# Fitting an antibody to a Mesorhizobium plasmid stabilization protein

Let us begin with an aspartate. It sat on a strand of our target, a plasmid stabilization protein from an unclassified Mesorhizobium, at the head of a short acidic run that ended in an arginine.

Here is the target: MKTIILSVSAARDLDNLPADIREQVSEGLIAYAVTGSGDVKRLSGRDGYRLRIGRYRVIFDEDRATILAIYIGKRETTTYSRP

And here is the starting antibody Fv: VH: EVQLVQSGAEVKKPGSSVKVSCKASGGTFSFYRISWVRQAPGQGLEWMGGILLILDTANYAQKFQGRVTITADESTSTAYMELSSLRSEDTAVYYCARGDGALIRGIVSWGQGTLVTVSS VL: NFMLTQPHSVSESPGKTVTISCTRSSGSIGDGYIYWYQQRPGSAPTTVIYRDDNRPSGVPDRFSGSIDSSSNSASLTISGLKTEDEADYYCQSSDSSLRILVFGGGTKLTVL

In silico complex, binder last:
């Protein structure tokens, strides 16, 4: 089981979601941290990974003990711009 | 393709402070760690600390705890390292370095270095 | 804290192969990724190996990294040595629990 850390931006993104979507994203992220299960892909042309949860994505980095959520939103063509 | 450009050489007196800047271009500045590494003349590389802007956190090597402050300004994509209470043994080249992603791992790009000379 | 130990110097002839070792004093070499940096005289370091055995773009494939768990060490291997490979080489690992980077002492490679 990995520890989840939310960046300031990711915490704000999560708080700004509608309540049912926020719960769905939170549950998906927790499930990934506990089991390693999830729709994960390495980002193309940049550092990090994307966890898809419905129409939303968590952009994150990880090591053996930690998942760092960088931001949460809908995937566009270029998401390397700031949140 | 990320470039790191550092401020110019400085000559300082013992007991003073120095603040070195590191401007990054390319990539998303807040998503990677900026580390500071120094090298005294004829010596090896010594990690001083680093900052990850998206967590608003800095970490320091124990040796420098209390004397070094590392900060960053996302709007200008610039990191800063300030070393206080300078001594002659602080004479070194100071490098900023782009970390391998957000988590602490290693370095993928290096700045050109800034010579700081501490002499009376 | 752990230390990373490298030989002070190594030398070898052009065209030959050299291996520079990096031994971890406590804990497992596999607990963190190993990075290798090349520093030519008067220049900033450059990264030649990242995450144990990957080469950045522009680094020749004659540079390779490896891990040996039995000796608790990492190695940088440079085959087909060229005179331009003459430099100082540093290994580096991290301690994620202490959130620090740890450098080896460096190895001076001389190409005779």

Nobody measured binding here; every structure and every effect came from a computational prediction. Residues were numbered sequentially along each chain, not by an antibody scheme.

That aspartate was target D61, and the heavy chain's CDR-H3 loop lay against it. CDR-H1 and CDR-H2 covered a hydrophobic patch around target L68 and I70, while the light chain reached target R64. Each variant was made from, and compared with, the best design so far, which we will call the template.

## 1. Light R99L

We start in CDR-L3, where light R99, which only grazed target I5, became leucine. Predicted binding stayed about the same. The leucine found no lasting partner, although light Y33 and D52 picked up contacts with target R64. The arginine had apparently contributed little, and the template was unchanged.

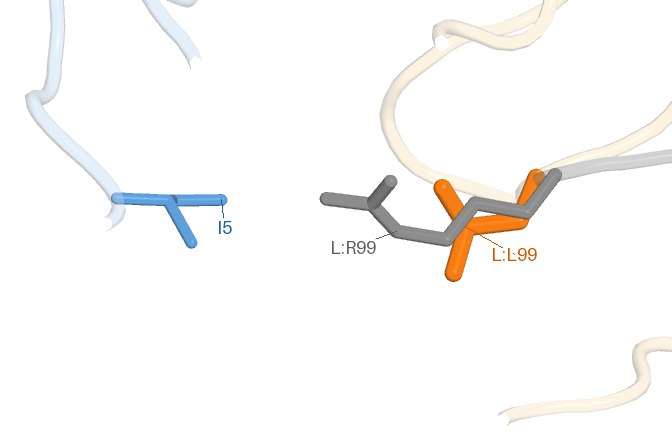
Light R99L near target I5, with the old side chain in gray, the new one in orange and the target in blue. In every panel, a dashed line is a polar contact in that particular model; only those that persist from model to model count as bonds in the text.

## 2. Heavy T28F

Heavy T28, in CDR-H1, had no consistent contact with the target. With phenylalanine there, the variant was predicted to bind much as before and was not kept. The ring lay against target R46, while heavy I54 let go of target S7, so gains and losses may have cancelled.

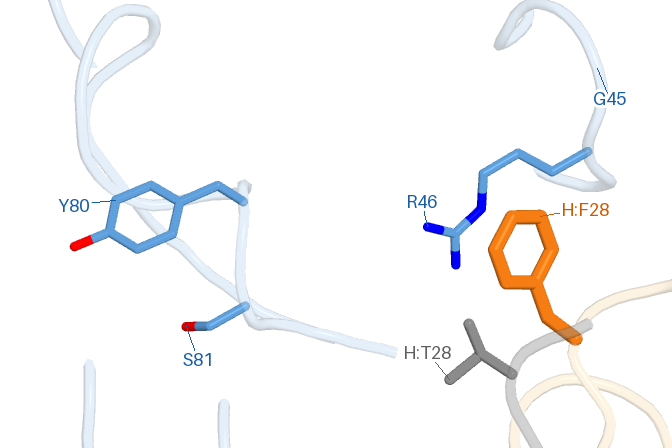
Heavy T28F with target G45, R46, Y80 and S81.

## 3. Heavy L103H

Now to CDR-H3, where heavy L103 rested on target D61, E62, D63 and T66. Would histidine suit such polar neighbours? The variant was predicted to bind worse and was dropped. Its placement was too uncertain to read contacts from, but leucine may have fitted the carbon portions of those residues better than a flat, polar ring could.

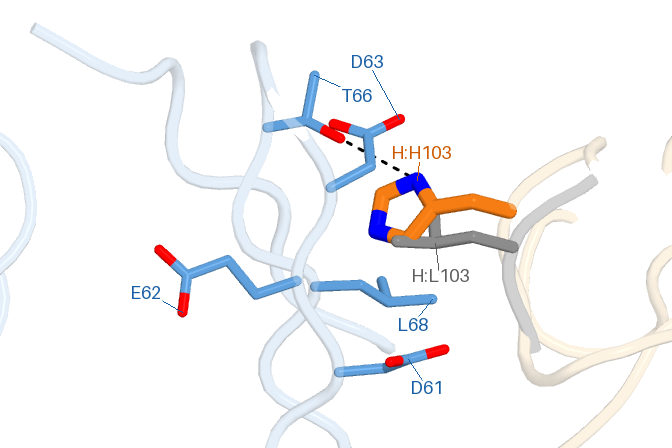
Heavy L103H with target D61, E62, D63, T66 and L68.

## 4. Heavy R105K

Further along that loop, heavy R105 formed a salt bridge with target D61 and a hydrogen bond to the backbone of target E62. With lysine in its place, the variant was predicted to bind far better, and it became the template.

Lysine kept both interactions and also packed against target D63. Elsewhere, heavy L103 gained a backbone hydrogen bond to target D61, light Y33 settled against target R64, and light D52 formed a salt bridge with that arginine. The charge had not changed, so the likely explanation was fit: a compact ammonium group may have seated the loop better than a broad guanidinium.

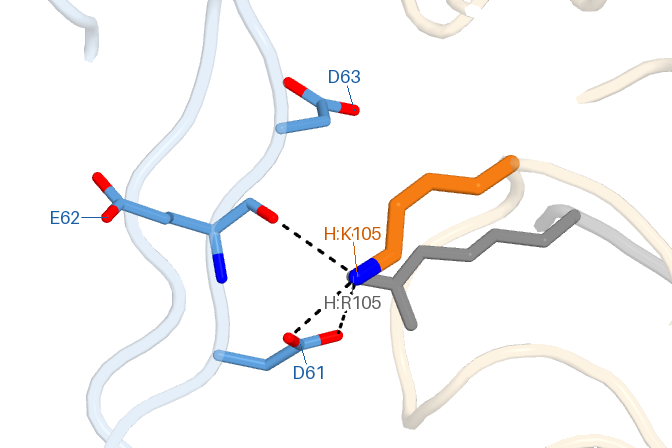
Heavy R105K beside target D61, E62 and D63.

## 5. Heavy F31Y

This mutation added a hydroxyl to heavy F31, a CDR-H1 ring touching target I70, Y71 and P83. It made little difference to predicted binding, and the template stayed. Tyrosine lay against target R46, I70 and Y71 and hydrogen-bonded to the backbone of target R82. The new bond may only have repaid the cost of taking the hydroxyl out of water.

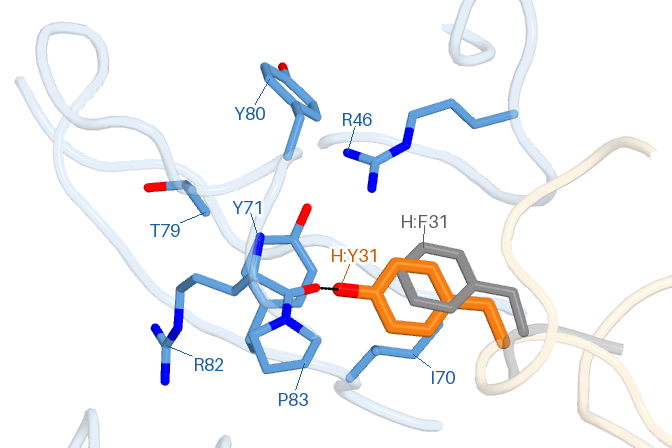
Heavy F31Y among target residues including R46, I70, Y71, R82 and P83.

## 6. Heavy I54L

In CDR-H2, heavy I54 leaned on target I70 and was exchanged for its isomer, leucine. The variant was predicted to bind about as well as the template and did not replace it. Leucine touched target S7 and I70, while heavy F31 lost target P83, which looked like an even trade.

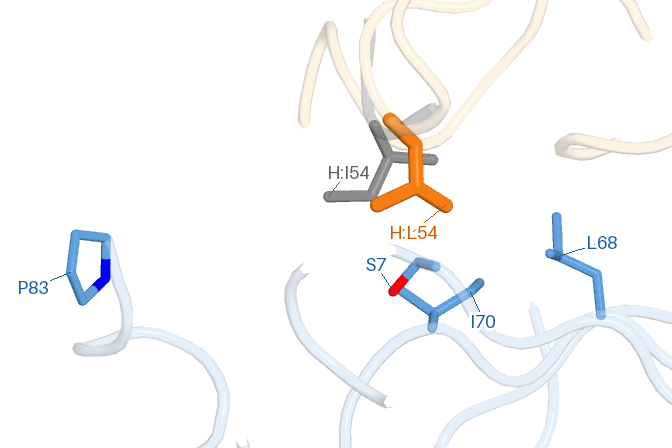
Heavy I54L with target S7, L68, I70 and P83.

## 7. Heavy D100E

Heavy D100, in CDR-H3, made only glancing contact with target D61. Lengthening it to glutamate left predicted binding essentially level, so the aspartate remained. Glutamate brushed the same residue just as lightly, suggesting that the extra reach offered nothing when the charge was the same.

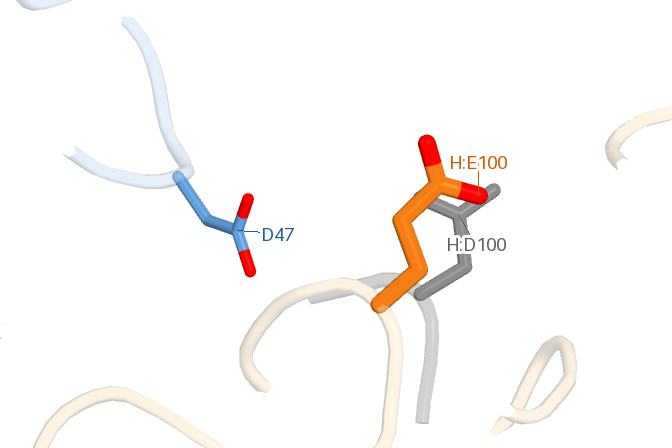
Heavy D100E shown with target D47.

## 8. Heavy S30K

Next, lysine replaced heavy S30, a CDR-H1 residue with no regular partner on the target. The prediction was for similar binding, and the mutation was left behind. The longer side chain reached target P83, but a flexible contact at the rim was probably worth little.

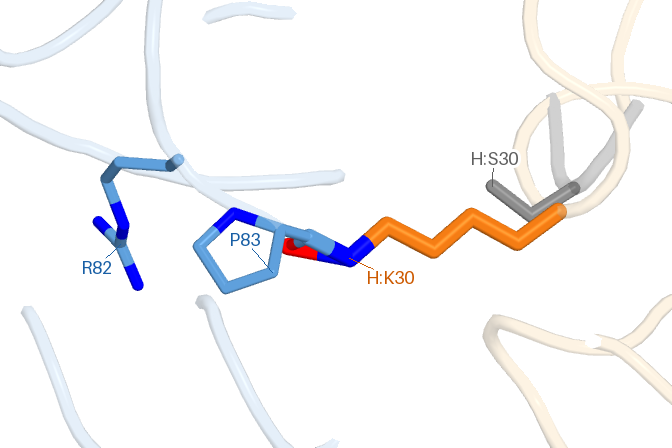
Heavy S30K near target R82 and P83.

## 9. Light Y33K

Over in CDR-L1, light Y33 lay against target D63 and R64. When it became lysine, the variant was predicted to bind far worse and was discarded. No reliable arrangement of the complex emerged, so we can only infer why: the mutation removed a broad packing surface and may have put a positive charge next to the target's arginine.

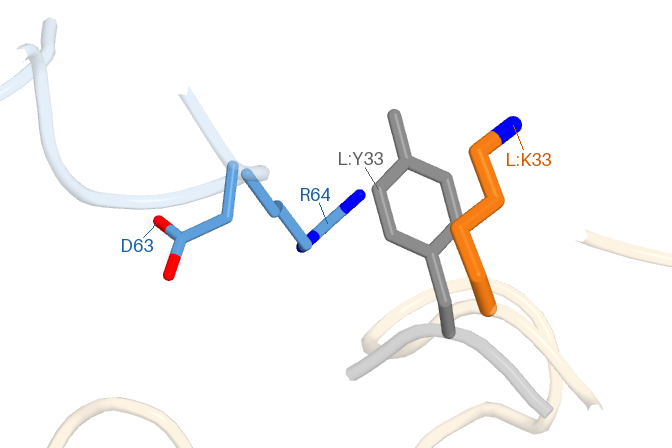
Light Y33K with target D63 and R64.

## 10. Heavy R33P

Heavy R33, in CDR-H1, had no persistent contact with the target and was changed to proline. This variant was predicted to bind better and took over as the template.

Proline did not engage the target either, but its neighbours did. Heavy F31 now packed against target D47, heavy Y32 hydrogen-bonded to it, and farther away light S96 hydrogen-bonded to target T66. In exchange, heavy R98 lost its salt bridge to target D47, heavy L103 its packing against target D61, and light G30 its backbone bond to target R64. Proline restricts the backbone, so the benefit plausibly came through loop shape, though removing the arginine could also have mattered.

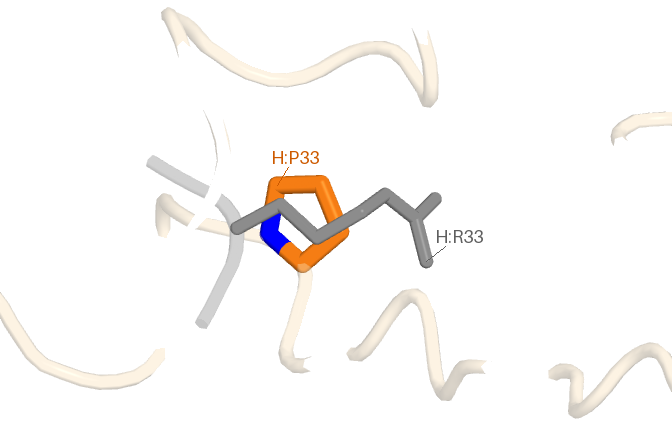
Heavy R33P, with no target residue near enough to be drawn.

## 11. Heavy Y32D

Next door, heavy Y32 both packed against target D47 and hydrogen-bonded to it. With aspartate there, the antibody was predicted to bind worse, so the tyrosine stayed. The new carboxylate sat close to that of target D47, probably turning an attraction into a repulsion.

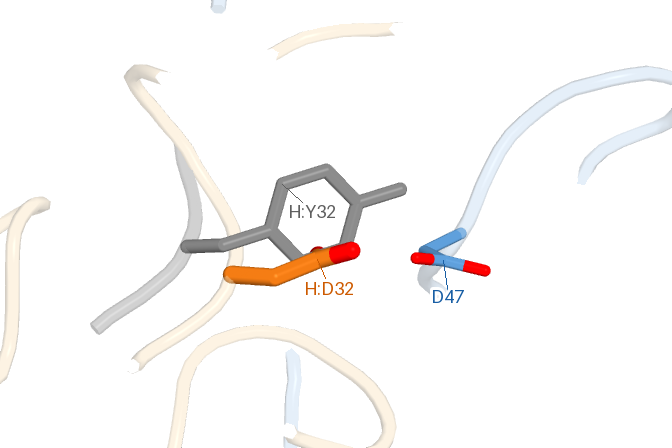
Heavy Y32D beside target D47.

## 12. Heavy D100T

We return to heavy D100, still only skimming target D61, and this time replaced by threonine. Predicted binding was far worse, and the template was retained.

The antibody shifted on the target. Threonine packed against target R46 and hydrogen-bonded with target D47, including backbone to backbone, and new packing appeared elsewhere. However, heavy F31 and Y32 both lost target D47. Since glutamate had been tolerated, an acid here may have helped maintain the binding geometry, and fresh contacts did not make up for the shift.

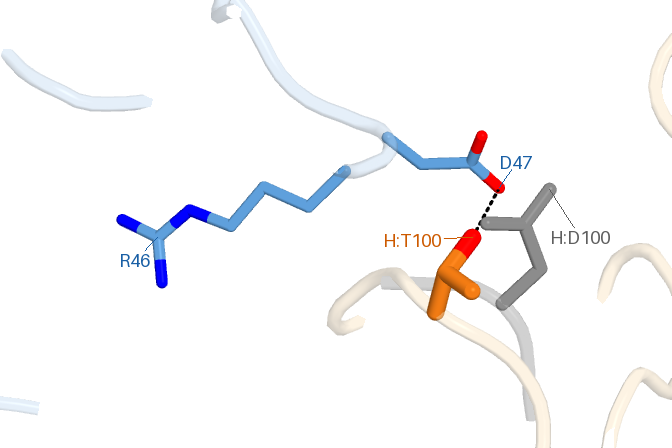
Heavy D100T with target R46 and D47, the old binder overlaid on the new pose.

## 13. Light D52E

Light D52, in CDR-L2, held a salt bridge with target R64. The glutamate variant was predicted to bind about equally well and was not adopted. The bridge survived, although heavy T28 lost a contact with target P83. The arginine was presumably flexible enough to meet either acid.

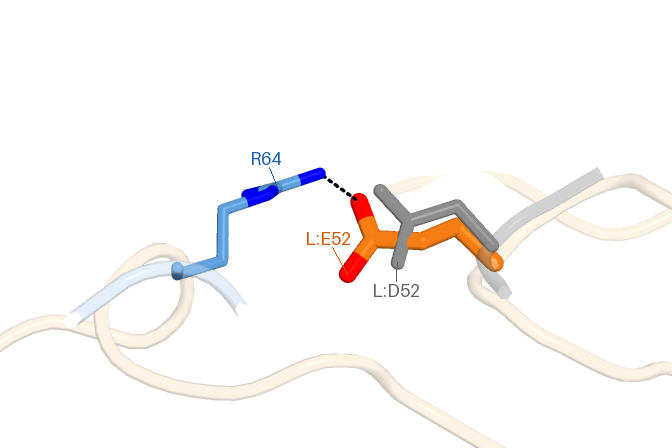
Light D52E beside target R64.

## 14. Heavy F31L

By now heavy F31 rested on target D47 and I70. Replacing it with leucine hardly moved predicted binding, and phenylalanine stayed. Leucine touched target P83 instead, while heavy I54 regained target S7 and heavy L103 again packed against target D61. Taken with the tyrosine variant, this suggested that several bulky side chains could serve here.

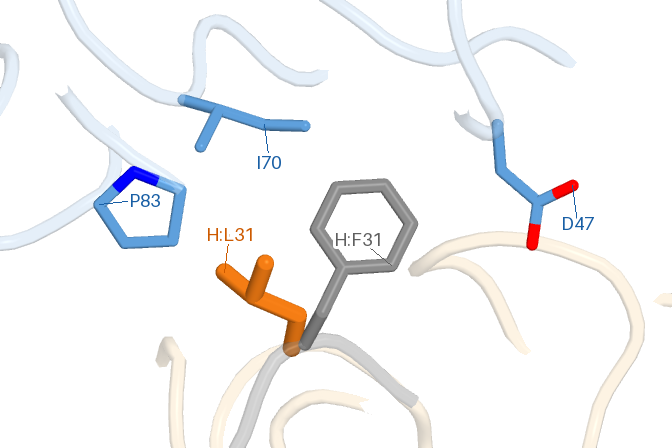
Heavy F31L with target D47, I70 and P83.

## 15. Heavy G101N

Heavy G101, in CDR-H3, lay just within reach of target D47 and D61. Given an asparagine there, the antibody was predicted to bind far worse, and the mutation was dropped. The modelled complex was too uncertain to supply an explanation. Perhaps there was no room for a side chain, or the loop needed backbone angles that favor glycine.

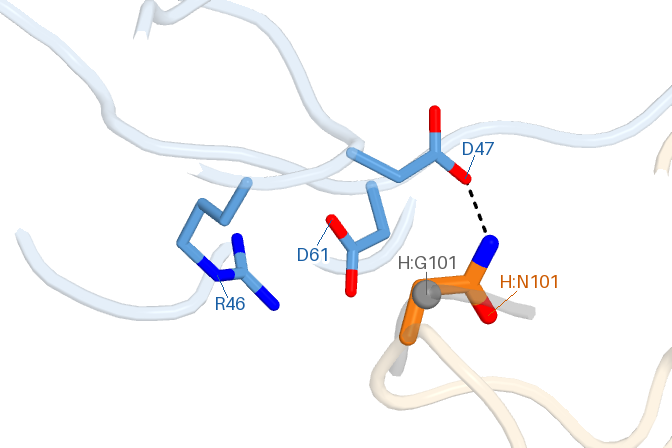
Heavy G101N with target R46, D47 and D61.

## 16. Heavy Y32R

What about a positive charge in place of heavy Y32, with its packing and hydrogen bond to target D47? The arginine variant was predicted to bind worse and was set aside. It did form a salt bridge with target D47, while heavy T28 lost target P83. Complementary charge apparently could not substitute for the shape of tyrosine.

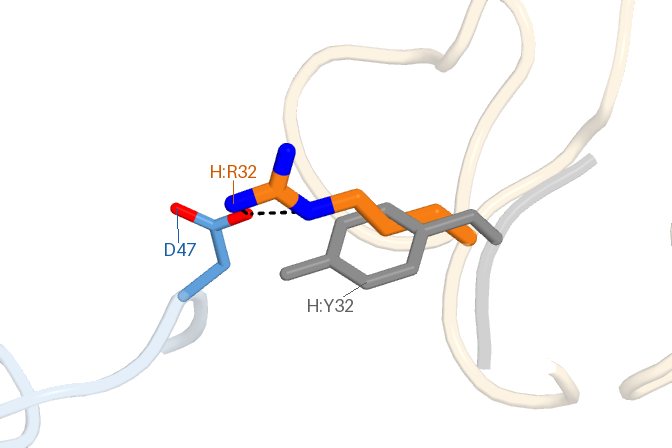
Heavy Y32R beside target D47.

## 17. Heavy Y32L

And what about leucine in place of that same heavy Y32 against target D47? Again the prediction was for worse binding, and the template stood. Leucine made no stable contact. Heavy R98 recovered its salt bridge to target D47 and some packing returned elsewhere, but heavy F31 lost target D47, and heavy L103 and light S96 lost target T66. All three replacements pointed to a need for ring and hydroxyl together.

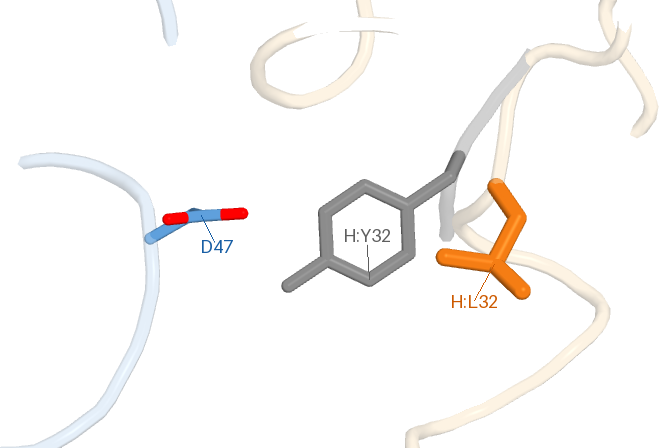
Heavy Y32L shown with target D47.

## 18. Heavy I54L

Heavy I54, still resting on target I70, became leucine once more, now in a template carrying heavy P33. This time the variant was predicted to bind better, and it became the template. Leucine kept the contact with target I70, and its backbone hydrogen-bonded to the backbone of target V8. Moving the side chain's branch away from the main chain may have allowed that approach, but seemingly only once heavy R33P had adjusted the interface.

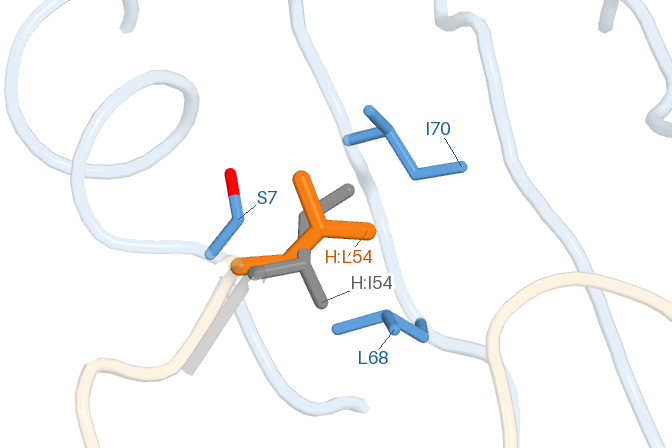
Heavy I54L with target S7, L68 and I70.

## What the target asked of a binder

The best design overall carried heavy R33P/I54L/R105K. It was predicted to bind far better than the start, with a confidently modelled interface.

Here is its sequence: VH: EVQLVQSGAEVKKPGSSVKVSCKASGGTFSFYPISWVRQAPGQGLEWMGGILLLLDTANYAQKFQGRVTITADESTSTAYMELSSLRSEDTAVYYCARGDGALIKGIVSWGQGTLVTVSS VL: NFMLTQPHSVSESPGKTVTISCTRSSGSIGDGYIYWYQQRPGSAPTTVIYRDDNRPSGVPDRFSGSIDSSSNSASLTISGLKTEDEADYYCQSSDSSLRILVFGGGTKLTVL

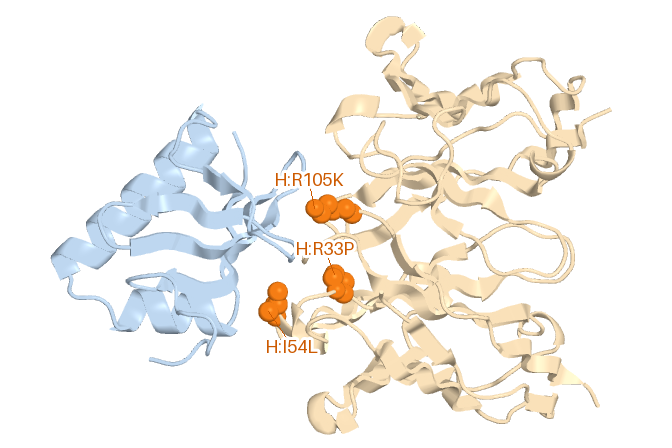
The whole final complex, with the target in pale blue, the binder in pale orange and the side chains that differ from the start as orange spheres.

So we come back to our aspartate. The predictions favored a CDR-H3 that offered its backbone to target D61, with lysine at heavy 105 for the salt bridge, leucine at heavy 103 for packing, glycine at heavy 101 and an acid at heavy 100. Around target R64, they favored tyrosine at light 33 and accepted either acid at light 52.

At target D47, the preferred partner was tyrosine at heavy 32, with proline beside it at heavy 33. The hydrophobic patch at target L68 and I70 was covered by leucines at heavy 54 and 55, the latter never varied, while heavy 31 accepted phenylalanine, tyrosine or leucine.

Extra contacts at the rim brought no clear predicted gain. What the predictions argued against was placing an acid at heavy 32 opposite target D47, giving heavy 101 an asparagine, making heavy 100 a threonine, or trading the well-seated tyrosines and heavy L103 for side chains that merely looked complementary in charge or polarity.